# Reshaping a minibinder against a GNAT-family acetyltransferase

Our starting design is an 88-residue minibinder that rests two helices against its target, an acetyltransferase of the GNAT family. All the structures and binding effects here are computed rather than measured, so they may be mistaken.

Here is the target: MGTSLAEIDVRHTAADSPEAAELLREYVTELVRRLQGSEPSSAEVDAAQAEQPNDDLTPPDGAFLLAYTAGRAAGCAGVRRLDTHTWELKRMFVRPSSRGLGVGRRLLEVAEEHARESGAETMVLDTRSDLIEARTLYAAHGYVEVSDYNGSVYADHWFAKLLT

And here is the starting binder: MIKRIKIEGIEIEIDADGKVRRIISEYPIDINNPKAQRMAEMIVKKYRAAEEGDEAAAAMAKLLAIMLGKYLEKLEREAREREERERR

The two are predicted to dock like this:
Amino acid sequence: MGTSLAEIDVRHTAADSPEAAELLREYVTELVRRLQGSEPSSAEVDAAQAEQPNDDLTPPDGAFLLAYTAGRAAGCAGVRRLDTHTWELKRMFVRPSSRGLGVGRRLLEVAEEHARESGAETMVLDTRSDLIEARTLYAAHGYVEVSDYNGSVYADHWFAKLLT
Amino acid sequence: MIKRIKIEGIEIEIDADGKVRRIISEYPIDINNPKAQRMAEMIVKKYRAAEEGDEAAAAMAKLLAIMLGKYLEKLEREAREREERERR
């Protein structure tokens, strides 16, 4: 058993808790920064965040996860049910200072286990082409590119993985 | 009535019924692309709300226009790569 797995603690939490809200704002800030190539204003982040509601990342048809390293929040992920057999991963984000430590892998593992325990046969997700780190993570963990399943204008790539 | 919206290097022409007719950018490509059409429609909606004083809509219209521009650049690049293969 590797020490990195023992060092990463993933917990279910409310998406509107203070720690979750902070990470989710950092996530949106990074999305806008990559999109426009410059530091976004408060107003730009607020507007983008309003387009990213988190209401469906709550039990029983959703969940929100925080990952901790050394007692500090390091990243997050959310999952939600799309239908009887399909769940969707959302909000995958690892703080820059915590990258390269296996945090994204642990978040993905816990998210998939939760979806599987909740009856999911398939996990799907969408992402943007400029989120290269996330795409690399998904490819390394058995996700394959699929057709646009949700019509989202915010995404460039769609992925799926069989959880059974 | 608004007939043309200019934002972030994108121009969107709207017909008399309020529907997107053309998308004009530095990356000229087929307007019939469904995703480009959806993005243009969202930009028009946000732009109109911004004209009525909605500051969040103004910010989103800008971000969506940047996203549309990047998407059109991708489509133009893919079309150029296809043409290069066909010339061989």

The binder's first helix lies along a target loop. Its Met39 and Met42 touch the target's Val153, while its Lys35, Arg38 and Lys46 pair with the target's Asp156, Asp148 and Glu51. The second helix leans on a helical part of the target, where the binder's Leu63, Ile66, Met67 and Lys70 gather around target Leu35. We compare each mutant with the running best, which for now is this design.

## R38Y

The binder's Arg38 forms a salt bridge with target Asp148 and lies against target Gly151, hydrogen-bonding to its backbone. We change it to tyrosine, and what follows is a predicted impairment of binding.

Tyr38 settles against target Val153 instead, and the binder's Lys35 loses its salt bridge to target Asp156. The bulky ring may be disturbing how this helix meets the loop. We keep the starting design.

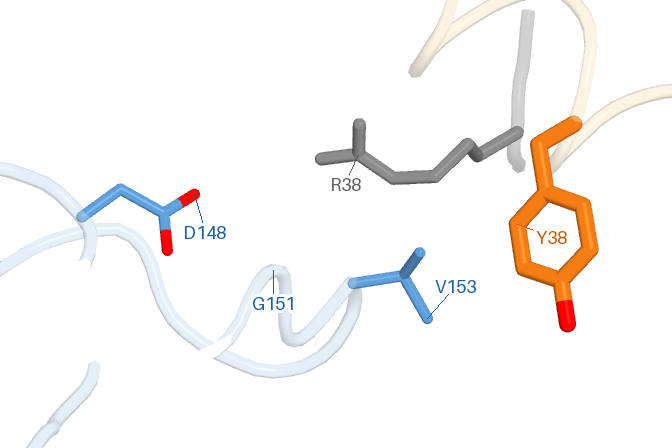
R38Y, with the old side chain in gray, the new one in orange, and target Asp148, Gly151 and Val153 in blue. Only one of the repeated predictions is pictured each time, with dashes for its possible hydrogen bonds; the text counts only contacts that most of the models share.

## K70R

On the second helix, the binder's Lys70 rests against target Leu35. With K70R in place, predicted binding stays about level.

Arginine keeps that contact, hydrogen-bonds to the backbone of target Arg34 and Leu35, and pairs with target Asp130. Meanwhile, binder Lys35 loses its bridge to target Asp156, which may cancel the benefit. The running best is unchanged.

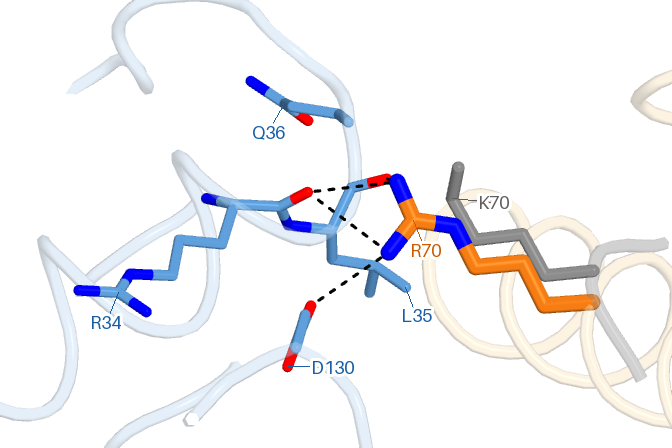
K70R beside target Arg34, Leu35, Gln36 and Asp130.

## M39W+K46R+M67I

The binder's Met39 touches target Val153, its Lys46 pairs with target Glu51, and its Met67 contacts target Leu35 and Tyr154. M39W+K46R+M67I is a large loss for predicted binding.

The mutant cannot be placed reliably on the target, so we have no new contacts to read. A big tryptophan or a branched isoleucine might fit poorly where flexible methionine sat, but we can't single out any mutation. We keep none.

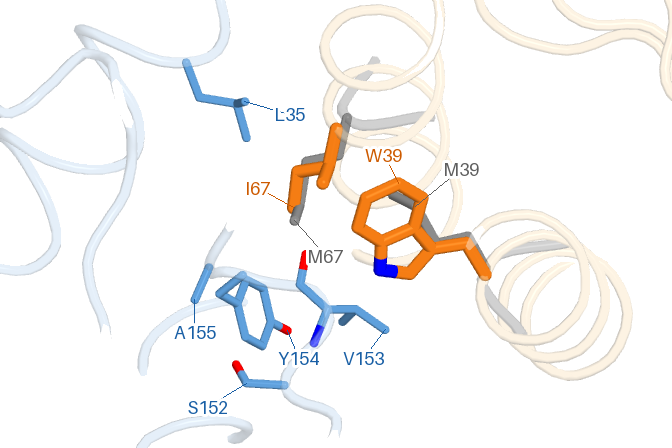
M67I and M39W near target Leu35, Val153 and Tyr154.

## K46V

Now take the binder's Lys46 alone, the partner of target Glu51. Here's what K46V does to this binder: it sharply lowers predicted affinity.

Valine makes no lasting contact with the target. It is short and uncharged, so the likely cause is the missing salt bridge. Lysine stays.

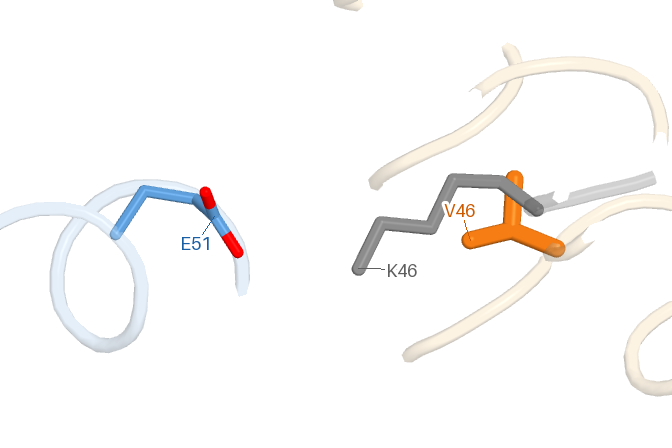
K46V opposite target Glu51.

## A56P+A59E+M60R

The binder's Ala56 grazes target Ala47, its Ala59 sits on target Glu44, and its Met60 covers target Ala47 and Glu51. We apply A56P+A59E+M60R, and the predicted consequence is severely impaired binding.

No dependable bound arrangement emerges. Proline can disturb a helix, glutamate would face a like charge in target Glu44, and arginine may suit methionine's site poorly. Any of these could contribute, and all are left behind.

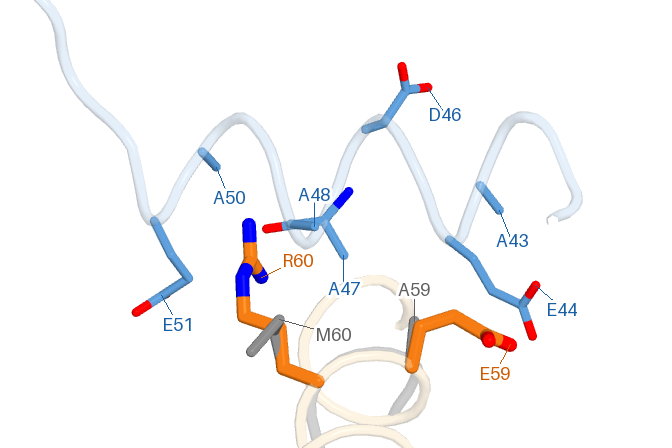
M60R and A59E, overlaid on the earlier design's pose, near target Glu44, Ala47 and Glu51.

## K62R+K70R+K74R

Here three binder lysines become arginines: Lys62, which pairs with target Glu44; Lys70, which touches target Leu35; and Lys74, which only brushes target Asp156. With K62R+K70R+K74R in place, predicted binding rises.

Arg62 keeps the salt bridge and adds a hydrogen bond to target Gln36. Arg70 repeats the contacts we saw earlier. Arg74 hydrogen-bonds to target Ser129 and lies against target Asp156 in a salt bridge.

Arginine's broad, charged tip can engage several partners at once, which probably suits these polar sites. Since K70R alone changes little, the gain seems to need at least one of the other mutations. All three go forward in our new running best.

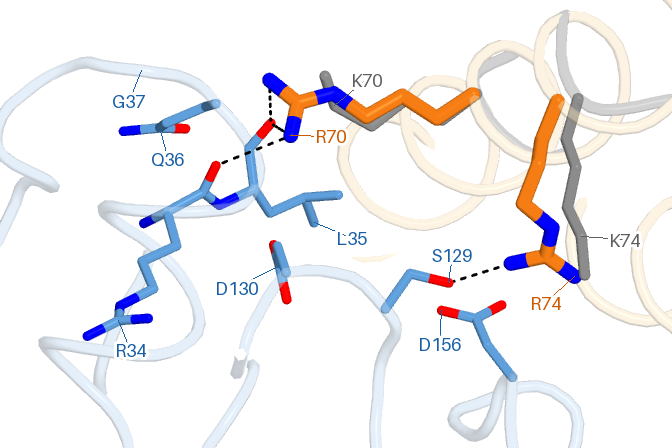
K70R and K74R among target Arg34, Leu35, Ser129, Asp130 and Asp156.

## I66F

The binder's Ile66 belongs to the hydrophobic cluster around target Leu35. I66F is a heavy loss for computed binding.

We get no trustworthy placement of the mutant. Phenylalanine is also hydrophobic, so the trouble may be the size or shape of its ring. We retain isoleucine.

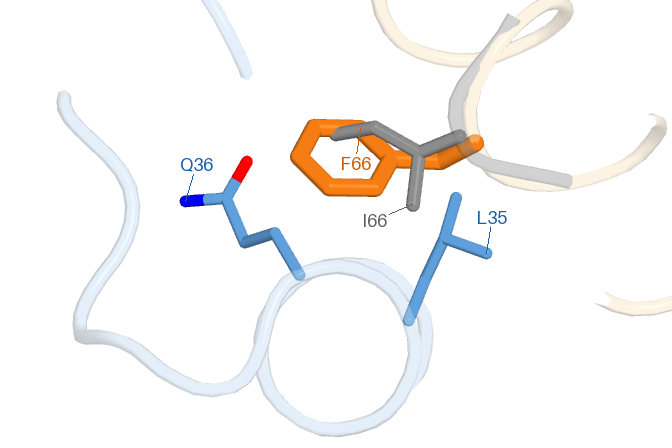
I66F next to target Leu35 and Gln36.

## K35R+L64K+R74K

The binder's Lys35 holds target Asp156 and the backbone of target Ala155. Its Leu64 touches target Tyr154, and its Arg74 engages target Ser129 and Asp156. Here's what K35R+L64K+R74K does: it lowers modelled affinity.

Arg35 adds contact with target Val153, and Lys64 pairs with target Glu51 while hydrogen-bonding to target Tyr154. But Lys74 keeps only its salt bridge, binder Arg38 shifts from target Gly151 to Val153, and binder Ala56 leaves target Ala47. Perhaps the new polar contacts don't repay the lost packing and the cost of pulling a charge out of water. We set this mutant aside.

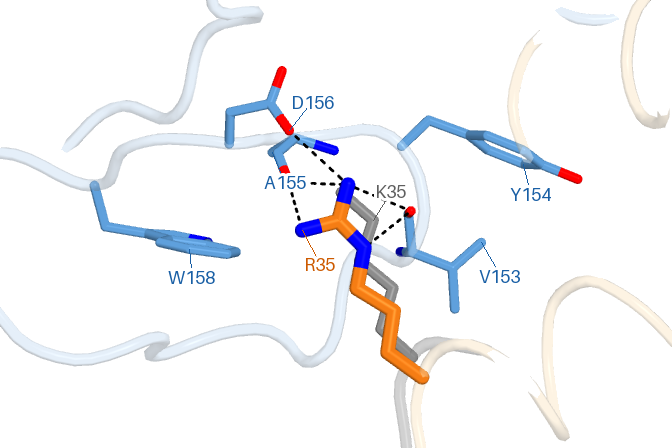
K35R alongside target Val153, Ala155 and Asp156.

## A59V

The binder's Ala59 offers just a methyl group to target Glu44. We change it to valine, and what follows is a predicted enhancement of binding.

Val59 touches both Glu44 and Ala47 on the target. The slightly larger side chain probably fills spare room against that helix. A59V joins the running best.

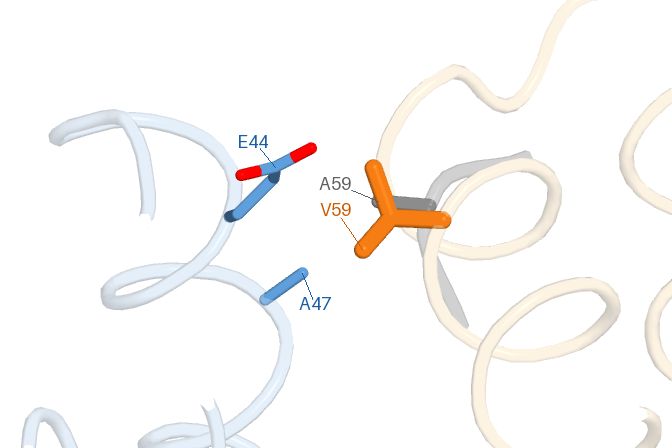
A59V with target Glu44 and Ala47.

## K46E

This mutation reverses the charge of binder Lys46, which pairs with target Glu51. With K46E in place, predicted binding falls steeply.

Two negative groups now sit close together. The binder's Arg38 also loses its bridge to target Asp148 and its packing against target Gly151, and its Met60 leaves target Ala48. Together with K46V, this suggests that the attraction to Glu51 matters, beyond simply avoiding repulsion. We keep lysine.

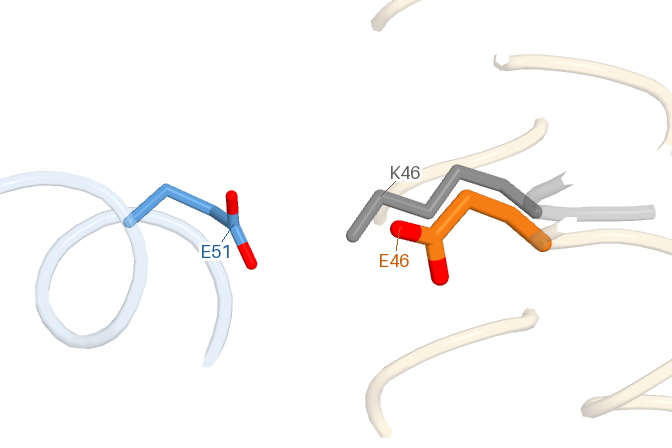
K46E facing target Glu51.

## M39E+M42E+L63A

The binder's Met39 rests on target Val153, which its Met42 only skims, and its Leu63 contacts target Val32 and Leu35. M39E+M42E+L63A is a major loss for expected binding.

There is no convincing docked structure to inspect. Putting charges beside a valine and trimming a leucine could each undermine hydrophobic packing, though we can't separate the effects. Nothing carries forward.

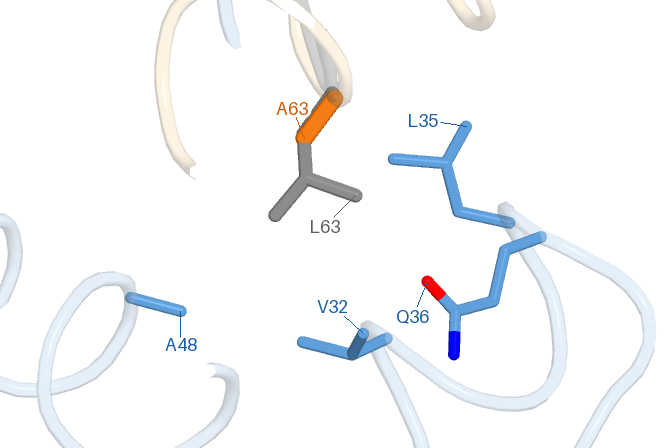
L63A, superimposed on the earlier design's pose, with target Val32, Leu35, Gln36 and Ala48.

## K35R

The binder's Lys35 hydrogen-bonds to the backbone of target Ala155 and pairs with target Asp156. Here's what K35R does by itself: it leaves predicted affinity essentially unchanged.

Arginine preserves both interactions and also touches target Trp158. Either positive residue seems to serve, which points toward L64K, R74K or the combination as the source of the earlier loss. The running best keeps Lys35.

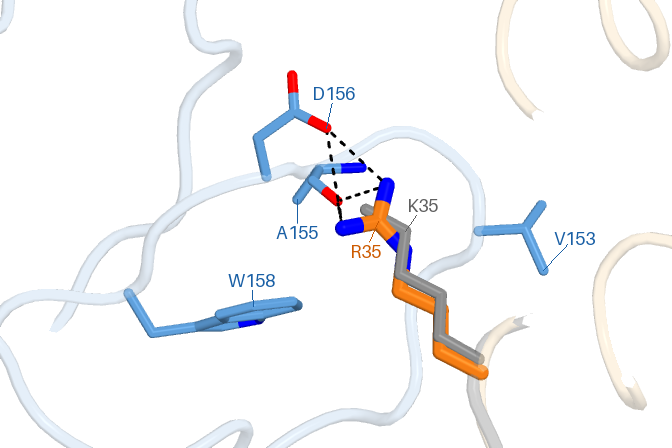
K35R near target Ala155, Asp156 and Trp158.

## A56L+R62Y+R74Q

The binder's Ala56 touches target Ala47, its Arg62 holds target Gln36 and Glu44, and its Arg74 holds target Ser129 and Asp156. We introduce A56L+R62Y+R74Q, and the computed result is impaired binding.

Leu56 reaches target Asp46 as well as Ala47, but Tyr62 and Gln74 hardly reach the arginines' former partners. Binder Leu63 shifts from target Val32 to Glu44, and binder Met60 loses target Ala48. The missing salt bridges plausibly outweigh any extra packing, and the running best stands.

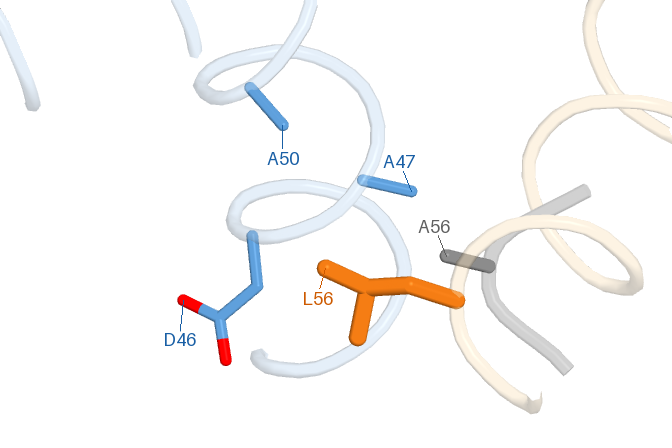
A56L beside target Asp46, Ala47 and Ala50.

## I66F with Val59 present

In the current running best, Ile66 touches both Leu35 and Gln36 of the target. With I66F in place on this background, modelled binding falls.

The drop is less severe than before, and this time we can read the contacts. Phe66 keeps target Leu35 but loses Gln36, again suggesting that the ring fits less well. Isoleucine remains.

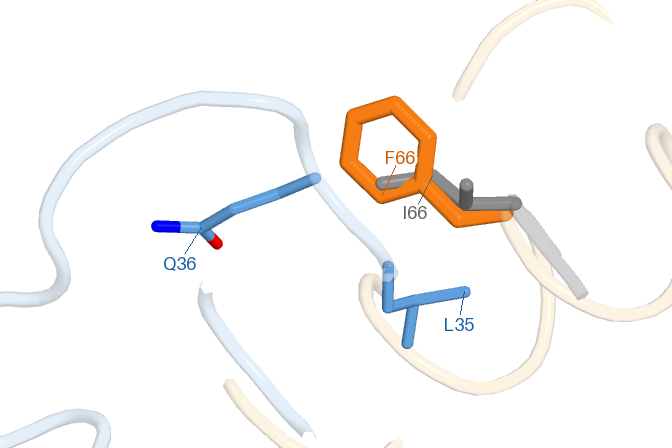
I66F with target Leu35 and Gln36.

## R38N

We return to binder Arg38 and its contacts with target Asp148 and Gly151. R38N is predicted to be roughly binding-neutral.

Asn38 gives up those contacts and merely grazes target Val153, so the contacts alone don't explain the result. The arginine appears dispensable, and the loss with R38Y more likely reflects something tyrosine introduces. We continue with Arg38.

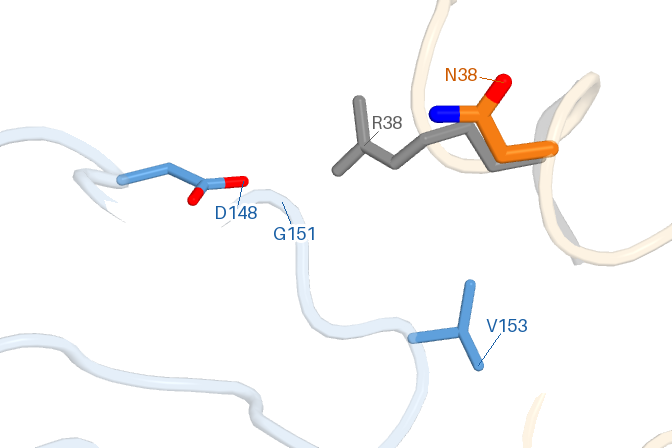
R38N near target Asp148, Gly151 and Val153.

## R62S+L63M+M67N

The binder's Arg62 engages target Gln36 and Glu44, its Leu63 meets target Val32 and Leu35, and its Met67 meets target Leu35 and Tyr154. Here's what R62S+L63M+M67N does: it greatly lowers predicted affinity.

Ser62 has no stable partner, while Met63 keeps leucine's contacts and adds target Glu44. Asn67 still touches target Leu35 but trades target Tyr154 for a backbone hydrogen bond to target Val153. Binder Arg74 gains packing against target Asp156, but binder Arg70 now sits near the like charge of target Arg128. That repulsion, the lost salt bridge and poorer hydrophobic cover may all contribute. We drop this mutant.

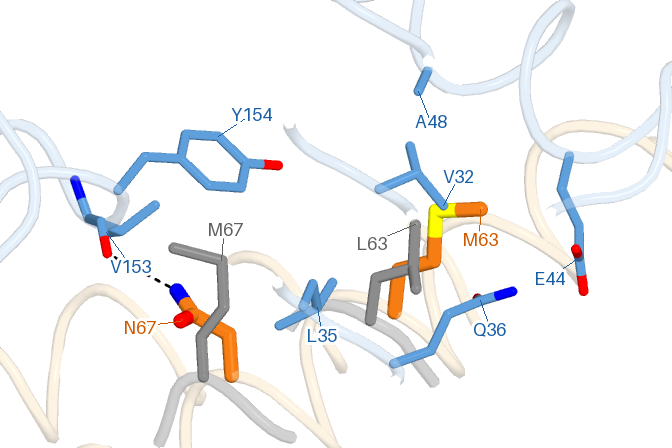
L63M and M67N among target Val32, Leu35, Glu44, Val153 and Tyr154.

## K46N+A56V+V59R

The binder's Lys46 pairs with target Glu51, its Ala56 touches target Ala47, and its Val59 spans target Glu44 and Ala47. We make K46N+A56V+V59R, and what follows is a large predicted impairment.

The mutant's position on the target is uncertain. Losing the lysine fits what we saw with K46V and K46E, although the larger residues at 56 and 59 could also crowd the interface. None is kept.

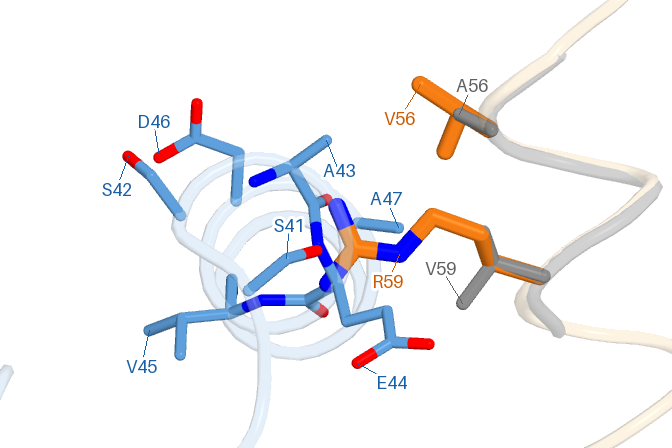
V59R and A56V, placed on the earlier design's pose, along target Ser41 to Ala47.

## What this target wants from a binder

The best design overall carries A59V+K62R+K70R+K74R. It is predicted to bind far better than the start, with a confidently modelled interface.

Here is its sequence: MIKRIKIEGIEIEIDADGKVRRIISEYPIDINNPKAQRMAEMIVKKYRAAEEGDEAAAVMARLLAIMLGRYLERLEREAREREERERR

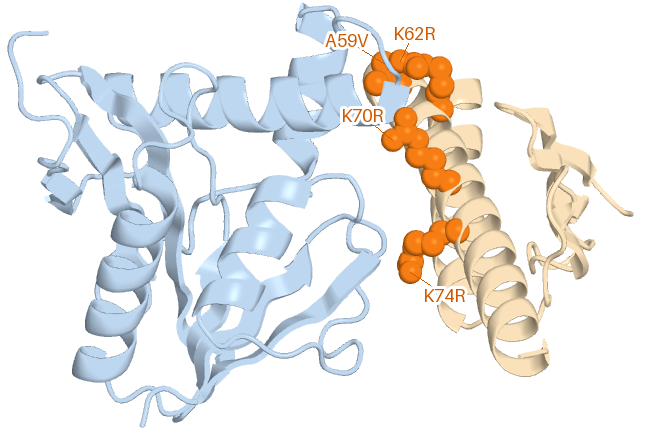
The whole final complex, with the target in pale blue, the binder in pale orange, and the side chains changed by A59V+K62R+K70R+K74R as orange spheres.

The predictions favor a hydrophobic center, with the binder's Leu63, Ile66 and Met67 around target Leu35, its Met60 and Leu64 against target Tyr154, and its Met39 on target Val153. Most of that evidence comes from combined mutations. Single mutations support isoleucine over phenylalanine at binder position 66, and valine over alanine at 59.

Around that center, they favor long, positive side chains. The clearest case is binder Lys46 opposite target Glu51. Arginines at binder positions 62, 70 and 74 help as a set, reaching target Glu44, Asp130 and Asp156. Binder position 35 accepts lysine or arginine, and 38 accepts arginine or asparagine.

They argue against removing the binder's positive charge at 46, or placing tyrosine at 38 or phenylalanine at 66. They also disfavor combinations that make the hydrophobic center polar or strip away the arginines at 62 and 74.